Designing a nanobody against PncC

The target is nicotinamide-nucleotide amidohydrolase PncC from the FCB group of bacteria.

Target sequence: MIKKVFEYLISNNETISFAESCSGGNLSSSISKIPGASKIFVGSIVSYSKYSKEKVLGIKRNELNAFSTVSQETTIKMAEKVKEKFNSDYSIAITGNAGPTSDSSESNVGDCFIAISYKNEIFCEKYHLVMTREDFIKTVTNKSFKLFYDKIINQ

Starting nanobody, numbered sequentially along the chain: QVQLVETGGGLVQPGGSLRLSCTASGFTVGDYFMNWVRQAPGKGLEWLSGISAKEGVTYYADSVKGRFTISRDNAKNTLYLQMNSLQPDDTAVYFCAKESGNFVRIGSPNGADIWGQGTQVTVSS

Backbone model:
């Protein structure tokens, strides 16, 4: 899927940015491995902590307190903020609880959210992925580009 | 079964106000992202507003921001759209629509899975 997303962005002369949490930079790593990535990949923010979501992405503290850091609402805000910061045509944002243990009473191990923002639209999908942390990060990465393909490219 | 029923449409003069209601059965409105969408004569669907599950974060299309207000009453299992400063180009059939539990699409009607039958709003002098 990632190559199809890359080819689509190239052909449309459009750009993408990422706001990553649980994926730890794996979206950014995956896209940057493709020769010519600089033509479409503007940058990303790994907003791993609540502090970085507030101070780097600019999500208000009261919103972060009201929403779980692993939630539809937080992931949508991350996608909006990172798209604004990089002035890209698209953004993908991810939150999730890879486990094996959860420190948050607000989310279950395996829960994740992927949001995509483009123009005046935002969409977000919830997944539940019970697997190792390594497989979770790989799977979330693949699902992010598949979601882009299914909802943007192959509508 | 799962159903949405819109009420409150009618004829109103330019500058007037209406409050639309959407009563749900078979599910709890507070558990899902809920939308208002309209279809003007001869035009496609236009997404107007949405409200998120639980916390109730509201979203608006630029065309209605400041004039329309989405809200819900969980006790009555009802979604509302307060429409102020209505103009003739607000004339349309208005629908409420439910997103699925796992997917939302803000800014587009294409994310909704369950729709009401609609209520007609006509703005004319």
């Amino acid at each position: 899927m990632i190559k199809k997303v890359f080819e689509y962005l190239i052909s449309n002369n459009e750009t993408i940015s990422f706001a990553e949490s649980c994926s730890g930079g794996n979206l950014s790593s995956s896209i940057s491995k493709i020769p010519g990535a600089s033509k479409i990949f503007v940058g990303s923010i790994v907003s791993y902590s609540k502090y970085s979501k507030e101070k780097v992405l600019g999500i208000k503290r009261n919103e972060l307190n009201a929403f779980s850091t692993v939630s539809q609402e937080t992931t949508i805000k991350m996608a909006e903020k990172v798209k604004e910061k990089f002035n890209s045509d698209y953004s993908i944002a991810i939150t999730g609880n890879a486990g094996p243990t959860s420190d948050s009473s607000e989310s279950n191990v395996g829960d994740c959210f992927i949001a995509i923002s483009y123009k005046n639209e935002i969409f977000c999908e919830k997944y539940h992925l019970v697997m190792t942390r390594e497989d979770f990060i790989k799977t979330v990465t693949n699902k992010s580009f598949k979601l882009f393909y299914d909802k943007i490219i192959n509508q | 079964q799962v159903q949405l029923v819109e009420t409150g449409g009618g004829l109103v003069q330019p500058g007037g106000s209406l409050r639309l209601s959407c009563t749900a059965s078979g599910f709890t409105v507070g558990d899902y992202f809920m939308n208002w969408v309209r279809q003007a004569p001869g035009k496609g669907l236009e997404w107007l507003s949405g409200i998120s599950a639980k916390e109730g974060v509201t979203y608006y299309a630029d065309s209605v921001k400041g004039r329309f207000t989405i809200s819900r009453d969980n006790a009555k299992n009802t979604l509302y759209l307060q429409m102020n400063s209505l103009q003739p180009d607000d004339t349309a059939v208005y629908f409420c629509a439910k997103e699925s539990g796992n997917f939302v699409r803000i800014g587009s009607p294409n994310g909704a899975d369950i729709w009401g039958q609609g209520t007609q709003v006509t703005v004319s002098s």

All structures and effects on binding here are a prediction model's guesses, presumably reasonable but never measured.

What does N102W/I106H do in the binder's CDR3? It is predicted to be severely damaging. The backbones of binder N102 and I106 start out hydrogen-bonded to those of target strand residues K126 and I122, but the candidate cannot be placed reliably on the target. The rings may disturb this strand pairing, though neither swap can be blamed alone.

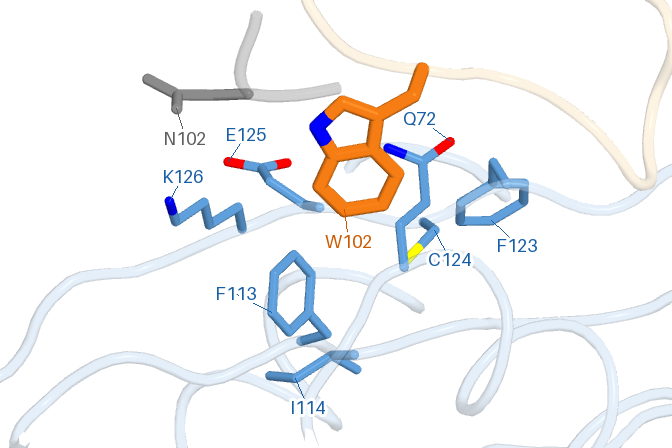
N102W laid onto the earlier pose near target C124, E125 and K126, with the old side chain gray, the new one orange and target residues blue. Only one of the repeated predictions is pictured each time, with dashes for its possible hydrogen bonds; the text counts only contacts that most of the models share.

How does E55A/A112M fare? It is predicted to be tolerated, with no gain, and is not kept. In CDR2, binder E55 rests against target F67, and alanine holds that contact while also meeting target E73. Binder position 112, in CDR3, makes no lasting contact either way.

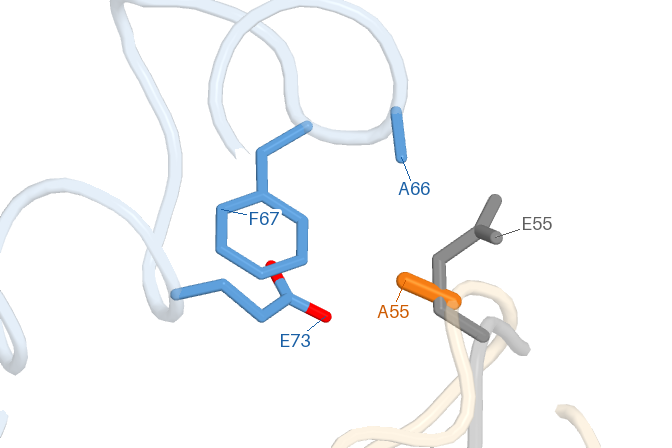
E55A with target A66, F67 and E73.

What happens with G107H in CDR3? Predicted affinity decreases, so the glycine stays. Binder G107 only grazes target N120 and E121, whereas histidine lies against both. The added contact brings no benefit, perhaps because the loop relies on backbone angles that glycine adopts most easily.

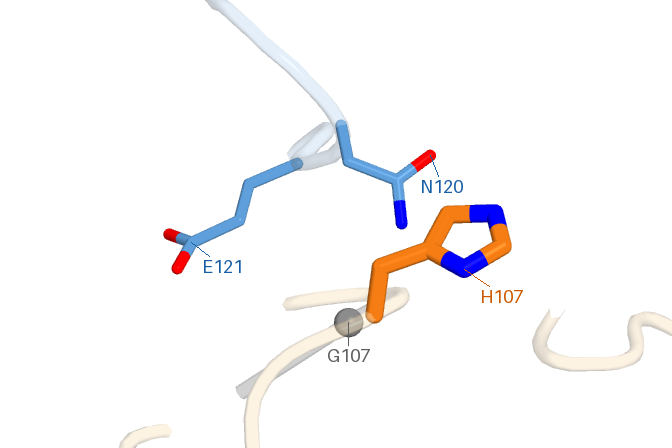
G107H beside target N120 and E121.

What is the effect of F103W in CDR3? The swap is predicted to be damaging and is dropped. Binder F103 nestles against target F123, E125 and K151. Tryptophan loses the contact with target K151, and binder R105 comes away from target F123, suggesting that the larger ring fits poorly and unsettles its neighbours.

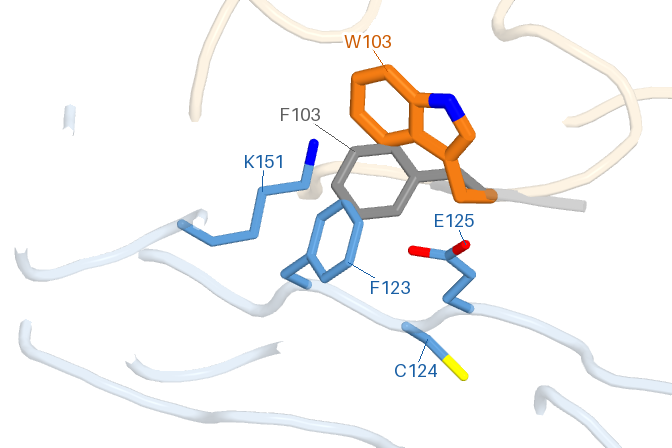
F103W among target F123, E125 and K151.

How does the design respond to R105A in CDR3? Predicted affinity is about unchanged, and the starting nanobody remains the best design so far. Alanine gives up the salt bridge from binder R105 to target E121 but still touches target F123. The charge pair therefore seems dispensable, as can happen when water competes for both partners.

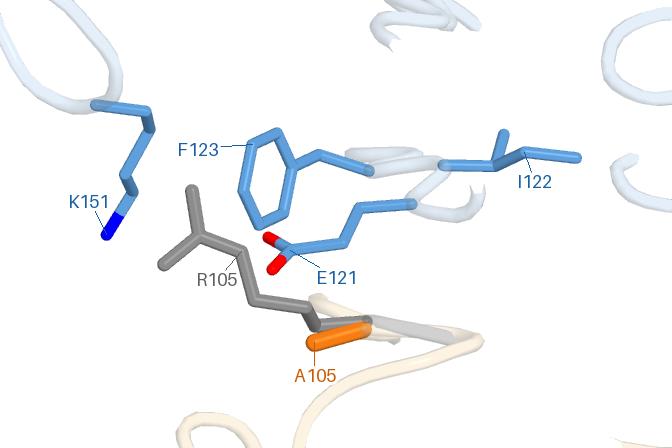
R105A near target E121 and F123.

What comes of F33H in CDR1? This candidate is predicted to be tolerated but no better, so it is set aside. Binder F33 just brushes target Q72, and histidine has no persistent contact. That faint touch apparently contributes little.

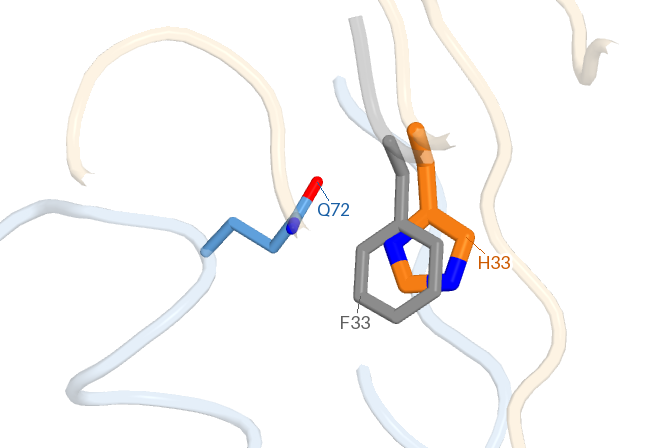
F33H with target Q72.

What if CDR3 takes F103R/V104K? Predicted affinity decreases sharply. Binder F103 ordinarily lies against target F123, E125 and K151, while binder V104 meets target Q72 and pairs its backbone with target C124. With both swaps, no dependable binding arrangement emerges. Long, charged side chains probably substitute poorly for this hydrophobic pair, although their separate effects are unknown.

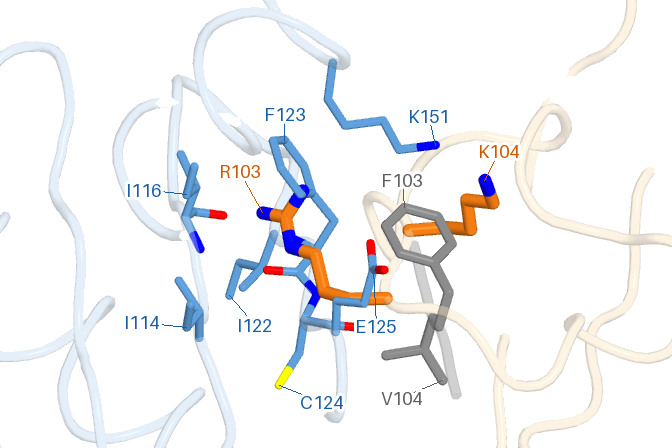
F103R/V104K laid onto the earlier pose near target F123, C124, E125 and K151.

How does V104L/G107R in CDR3 compare? The pair is predicted to be highly damaging. The nanobody's placement becomes uncertain, so the contacts of binder V104 with target Q72 and C124 cannot be followed. Leucine is hydrophobic but favors strands less than valine does, and arginine adds bulk where glycine skims target N120 and E121. Either could be responsible.

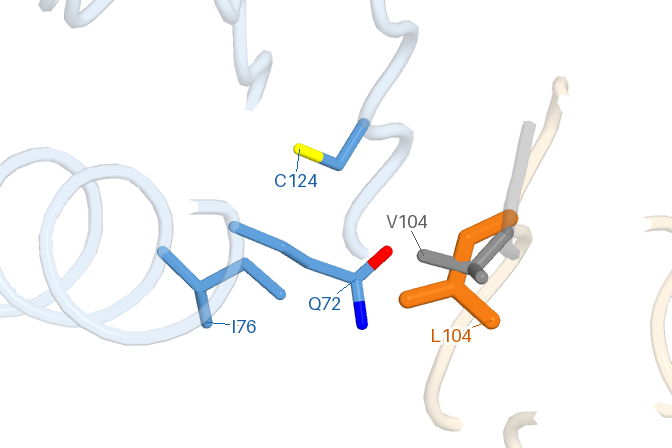
V104L with target Q72, I76 and C124.

What does V104Y do on its own? It brings a large decrease in predicted affinity, and the valine is retained. Binder V104 sits between Q72 on a target helix and C124 on a target strand, while the tyrosine candidate finds no convincing position. The likely reading is that this space suits a compact side chain and cannot hold a ring.

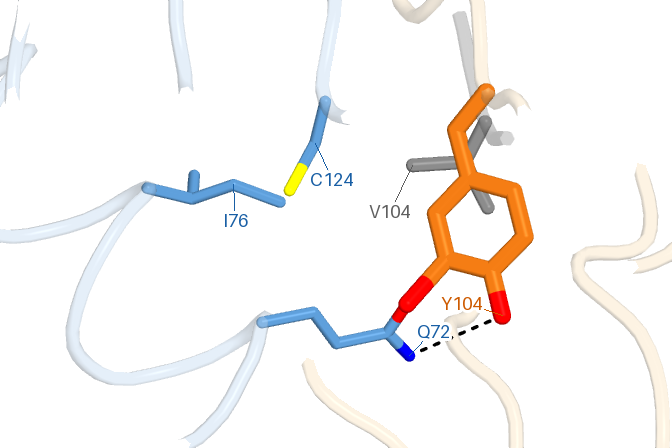
V104Y with target Q72, I76 and C124.

What follows from G30S/A53G, in CDR1 and CDR2? Predicted affinity holds about level, and neither swap is carried forward. Binder position 30 has no regular contact before or after, and position 53 loses a light touch on target E73. Binder S52 gains a hydrogen bond to that glutamate and binder E55 settles against it, without evident benefit.

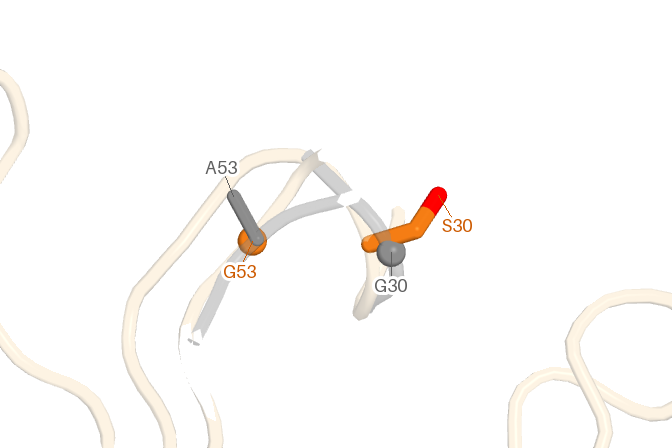
G30S/A53G, with no target residue near enough to draw.

How does S52K/G107Y, in CDR2 and CDR3, turn out? It is predicted to be very damaging. Binder S52 lightly touches target E73, as binder G107 does target N120 and E121, but the candidate yields no trustworthy complex. Lysine near a glutamate may look attractive, yet either larger side chain could crowd the interface, and losing the glycine may strain the loop.

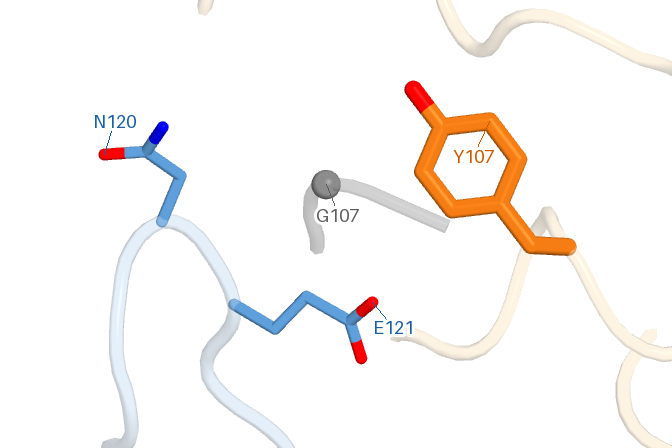
G107Y laid onto the earlier pose beside target N120 and E121.

What about I106L/G107D in CDR3? Predicted affinity decreases steeply, leaving the starting nanobody in place. Binder I106 pairs its backbone with target I122, whereas the candidate's position is too uncertain to assign contacts. Aspartate could repel target E121, and leucine could weaken the strand pairing, but these possibilities cannot be separated.

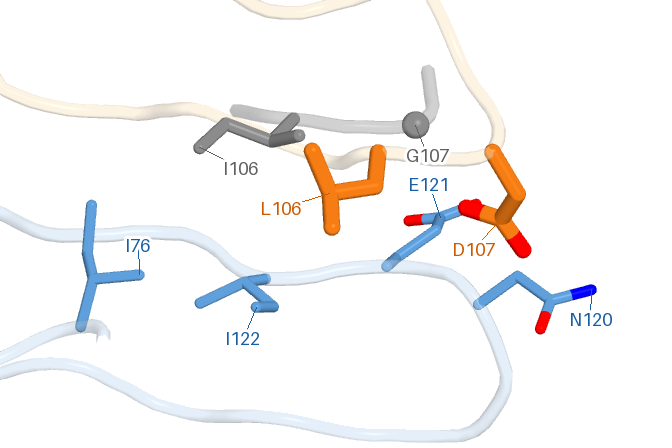
I106L/G107D laid onto the earlier pose near target I76, N120, E121 and I122.

What does E55V do in CDR2? It is predicted to be advantageous, and this candidate becomes the best design so far. Valine keeps the contact with target F67 and adds one with target E73, while binder S52 now lies against that glutamate and hydrogen-bonds to it. Similar contacts appear without benefit in the E55A/A112M and G30S/A53G candidates, so they are unlikely to be the whole explanation. Valine may offer target F67 a better hydrophobic surface than either glutamate or alanine.

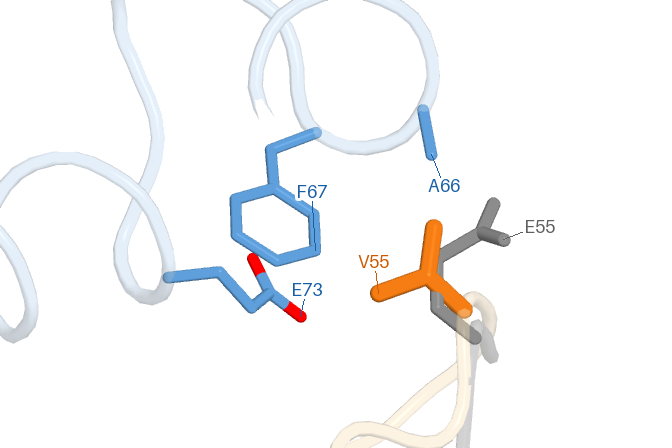
E55V with target A66, F67 and E73.

How does N102Q/I106L in CDR3 fare on top of E55V? It is predicted to be strongly damaging and is discarded. Both positions keep their backbone hydrogen bonds, to target K126 and I122 respectively. However, the side chain at binder position 106 trades target I76 for I122, binder Y59 also leaves target I76, and binder V104 no longer fits closely against target C124. Backbone pairing seems insufficient without the surrounding packing, though neither swap is tested alone.

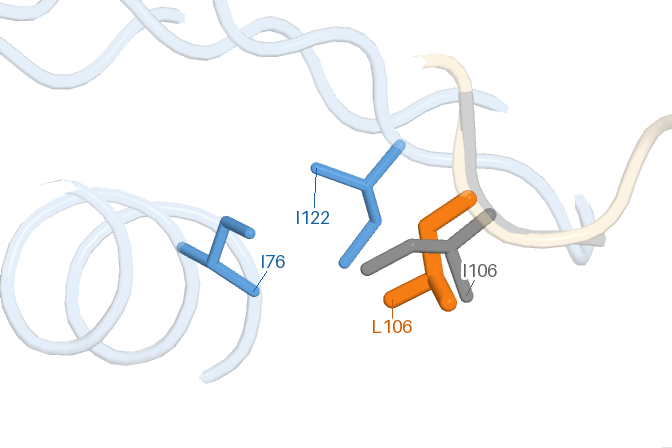
I106L with target I76 and I122.

What is the result of Y59T in CDR2? Predicted affinity decreases greatly, so the tyrosine stays. Binder Y59 leans on target I76, whereas threonine makes no sustained contact, and binder V104 loses its packing against target C124. The ring probably supplies the reach to cover this hydrophobic spot on the helix and may help seat CDR3.

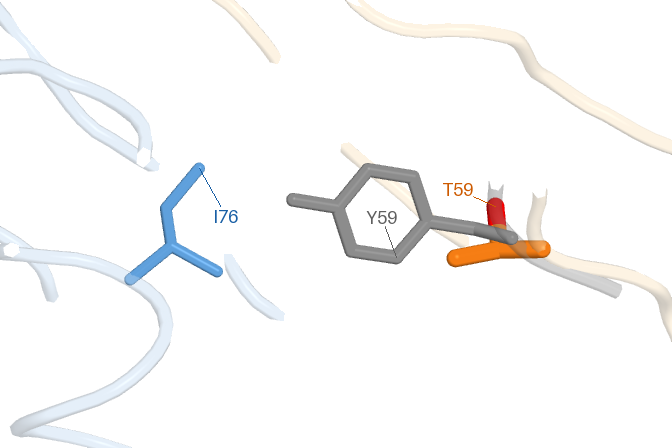
Y59T with target I76.

What happens when CDR3 takes G101E/N110R? Predicted affinity increases, and both swaps join E55V in the best design so far. Neither original residue engages the target steadily, nor does the new binder E101, but binder R110 forms a hydrogen bond to target Q155. Arginine's long reach is a plausible source of the gain, although an indirect contribution from the glutamate cannot be excluded.

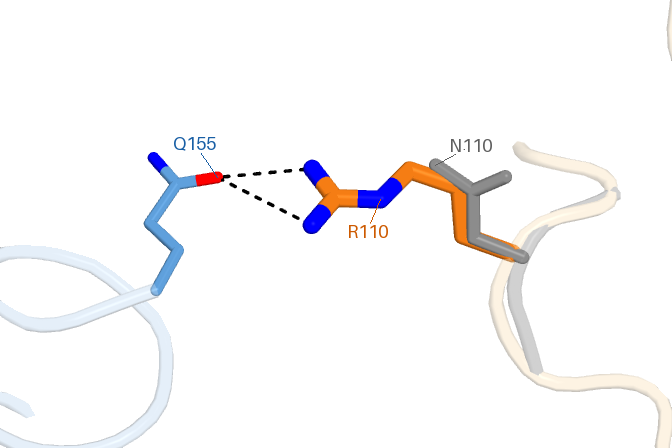
N110R with target Q155.

How does E99D in CDR3 affect this design? The swap is predicted to be advantageous and is carried forward. Neither glutamate nor aspartate makes stable contact with the target here, so the contacts do not explain the result. The shorter side chain might support the loop's shape from within.

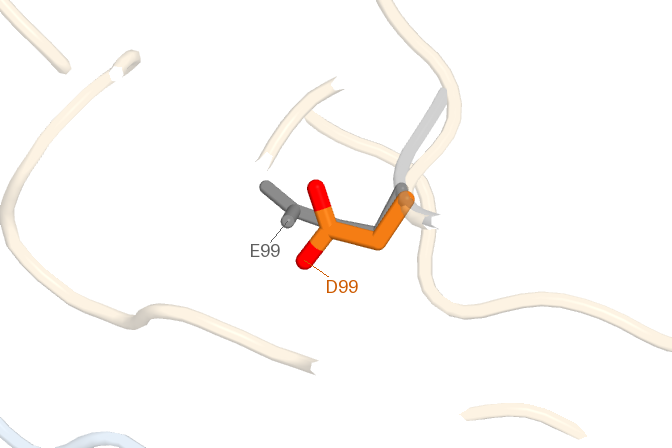
E99D, with no target residue near enough to draw.

What does F33I do in CDR1? It is predicted to be severely damaging and is not kept. Isoleucine grazes target Q72, as phenylalanine does, and also target I76. Binder V55 and V104 gain contact with target A66 and C124 respectively, but binder S52 loses its hold on target E73, and binder R110 its hydrogen bond to target Q155. Since histidine is tolerated here in the starting nanobody, a flat ring may help arrange the neighbouring loops.

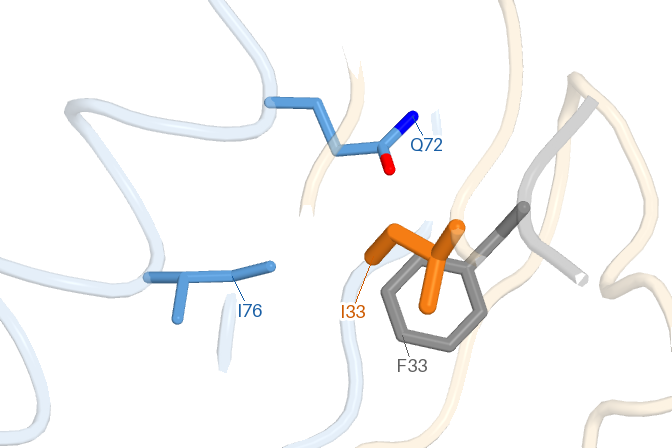
F33I with target Q72 and I76.

The best design overall carries E55V/E99D/G101E/N110R. Its predicted affinity is far higher than at the start, and its interface is modelled with confidence.

Final sequence: QVQLVETGGGLVQPGGSLRLSCTASGFTVGDYFMNWVRQAPGKGLEWLSGISAKVGVTYYADSVKGRFTISRDNAKNTLYLQMNSLQPDDTAVYFCAKDSENFVRIGSPRGADIWGQGTQVTVSS

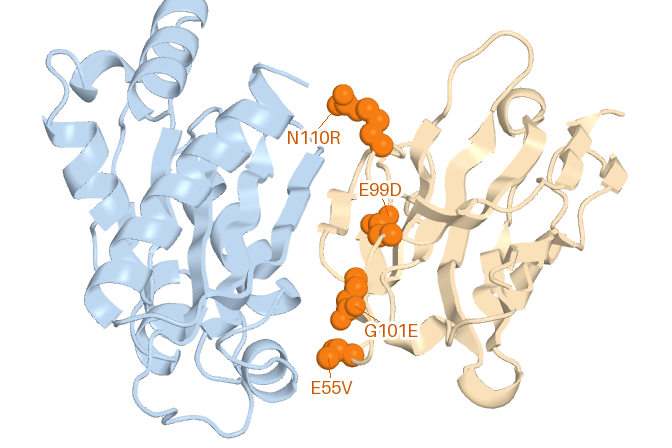
The whole final complex, with the target pale blue, the binder pale orange and the side chains of E55V/E99D/G101E/N110R as orange spheres.

For this target, the predictions favor a CDR3 that runs alongside the target strand, with binder N102, V104 and I106 pairing their backbones with target K126, C124 and I122. Hydrophobic, beta-branched side chains at binder positions 104 and 106 appear suited to meeting target Q72 and I76. Phenylalanine is preferred at binder position 103, against target F123, E125 and K151, and glycine at 107.

Around that core, the predictions favor binder Y59 over target I76, valines at binder positions 55 and 57 against target F67, and binder S52 hydrogen-bonded to target E73. Binder R110, introduced together with E101, reaches target Q155 and in the final design takes over the salt bridge to target E121 from binder R105. Aspartate at binder position 99 and a ring at 33 are also favored, despite little or no direct contact.

The predictions argue against larger rings at binder positions 103 and 104, replacing G107, shortening Y59 and putting isoleucine at 33. Charges at binder positions 103 and 104 and replacements for I106, even leucine, also look risky, though that evidence comes only from paired swaps.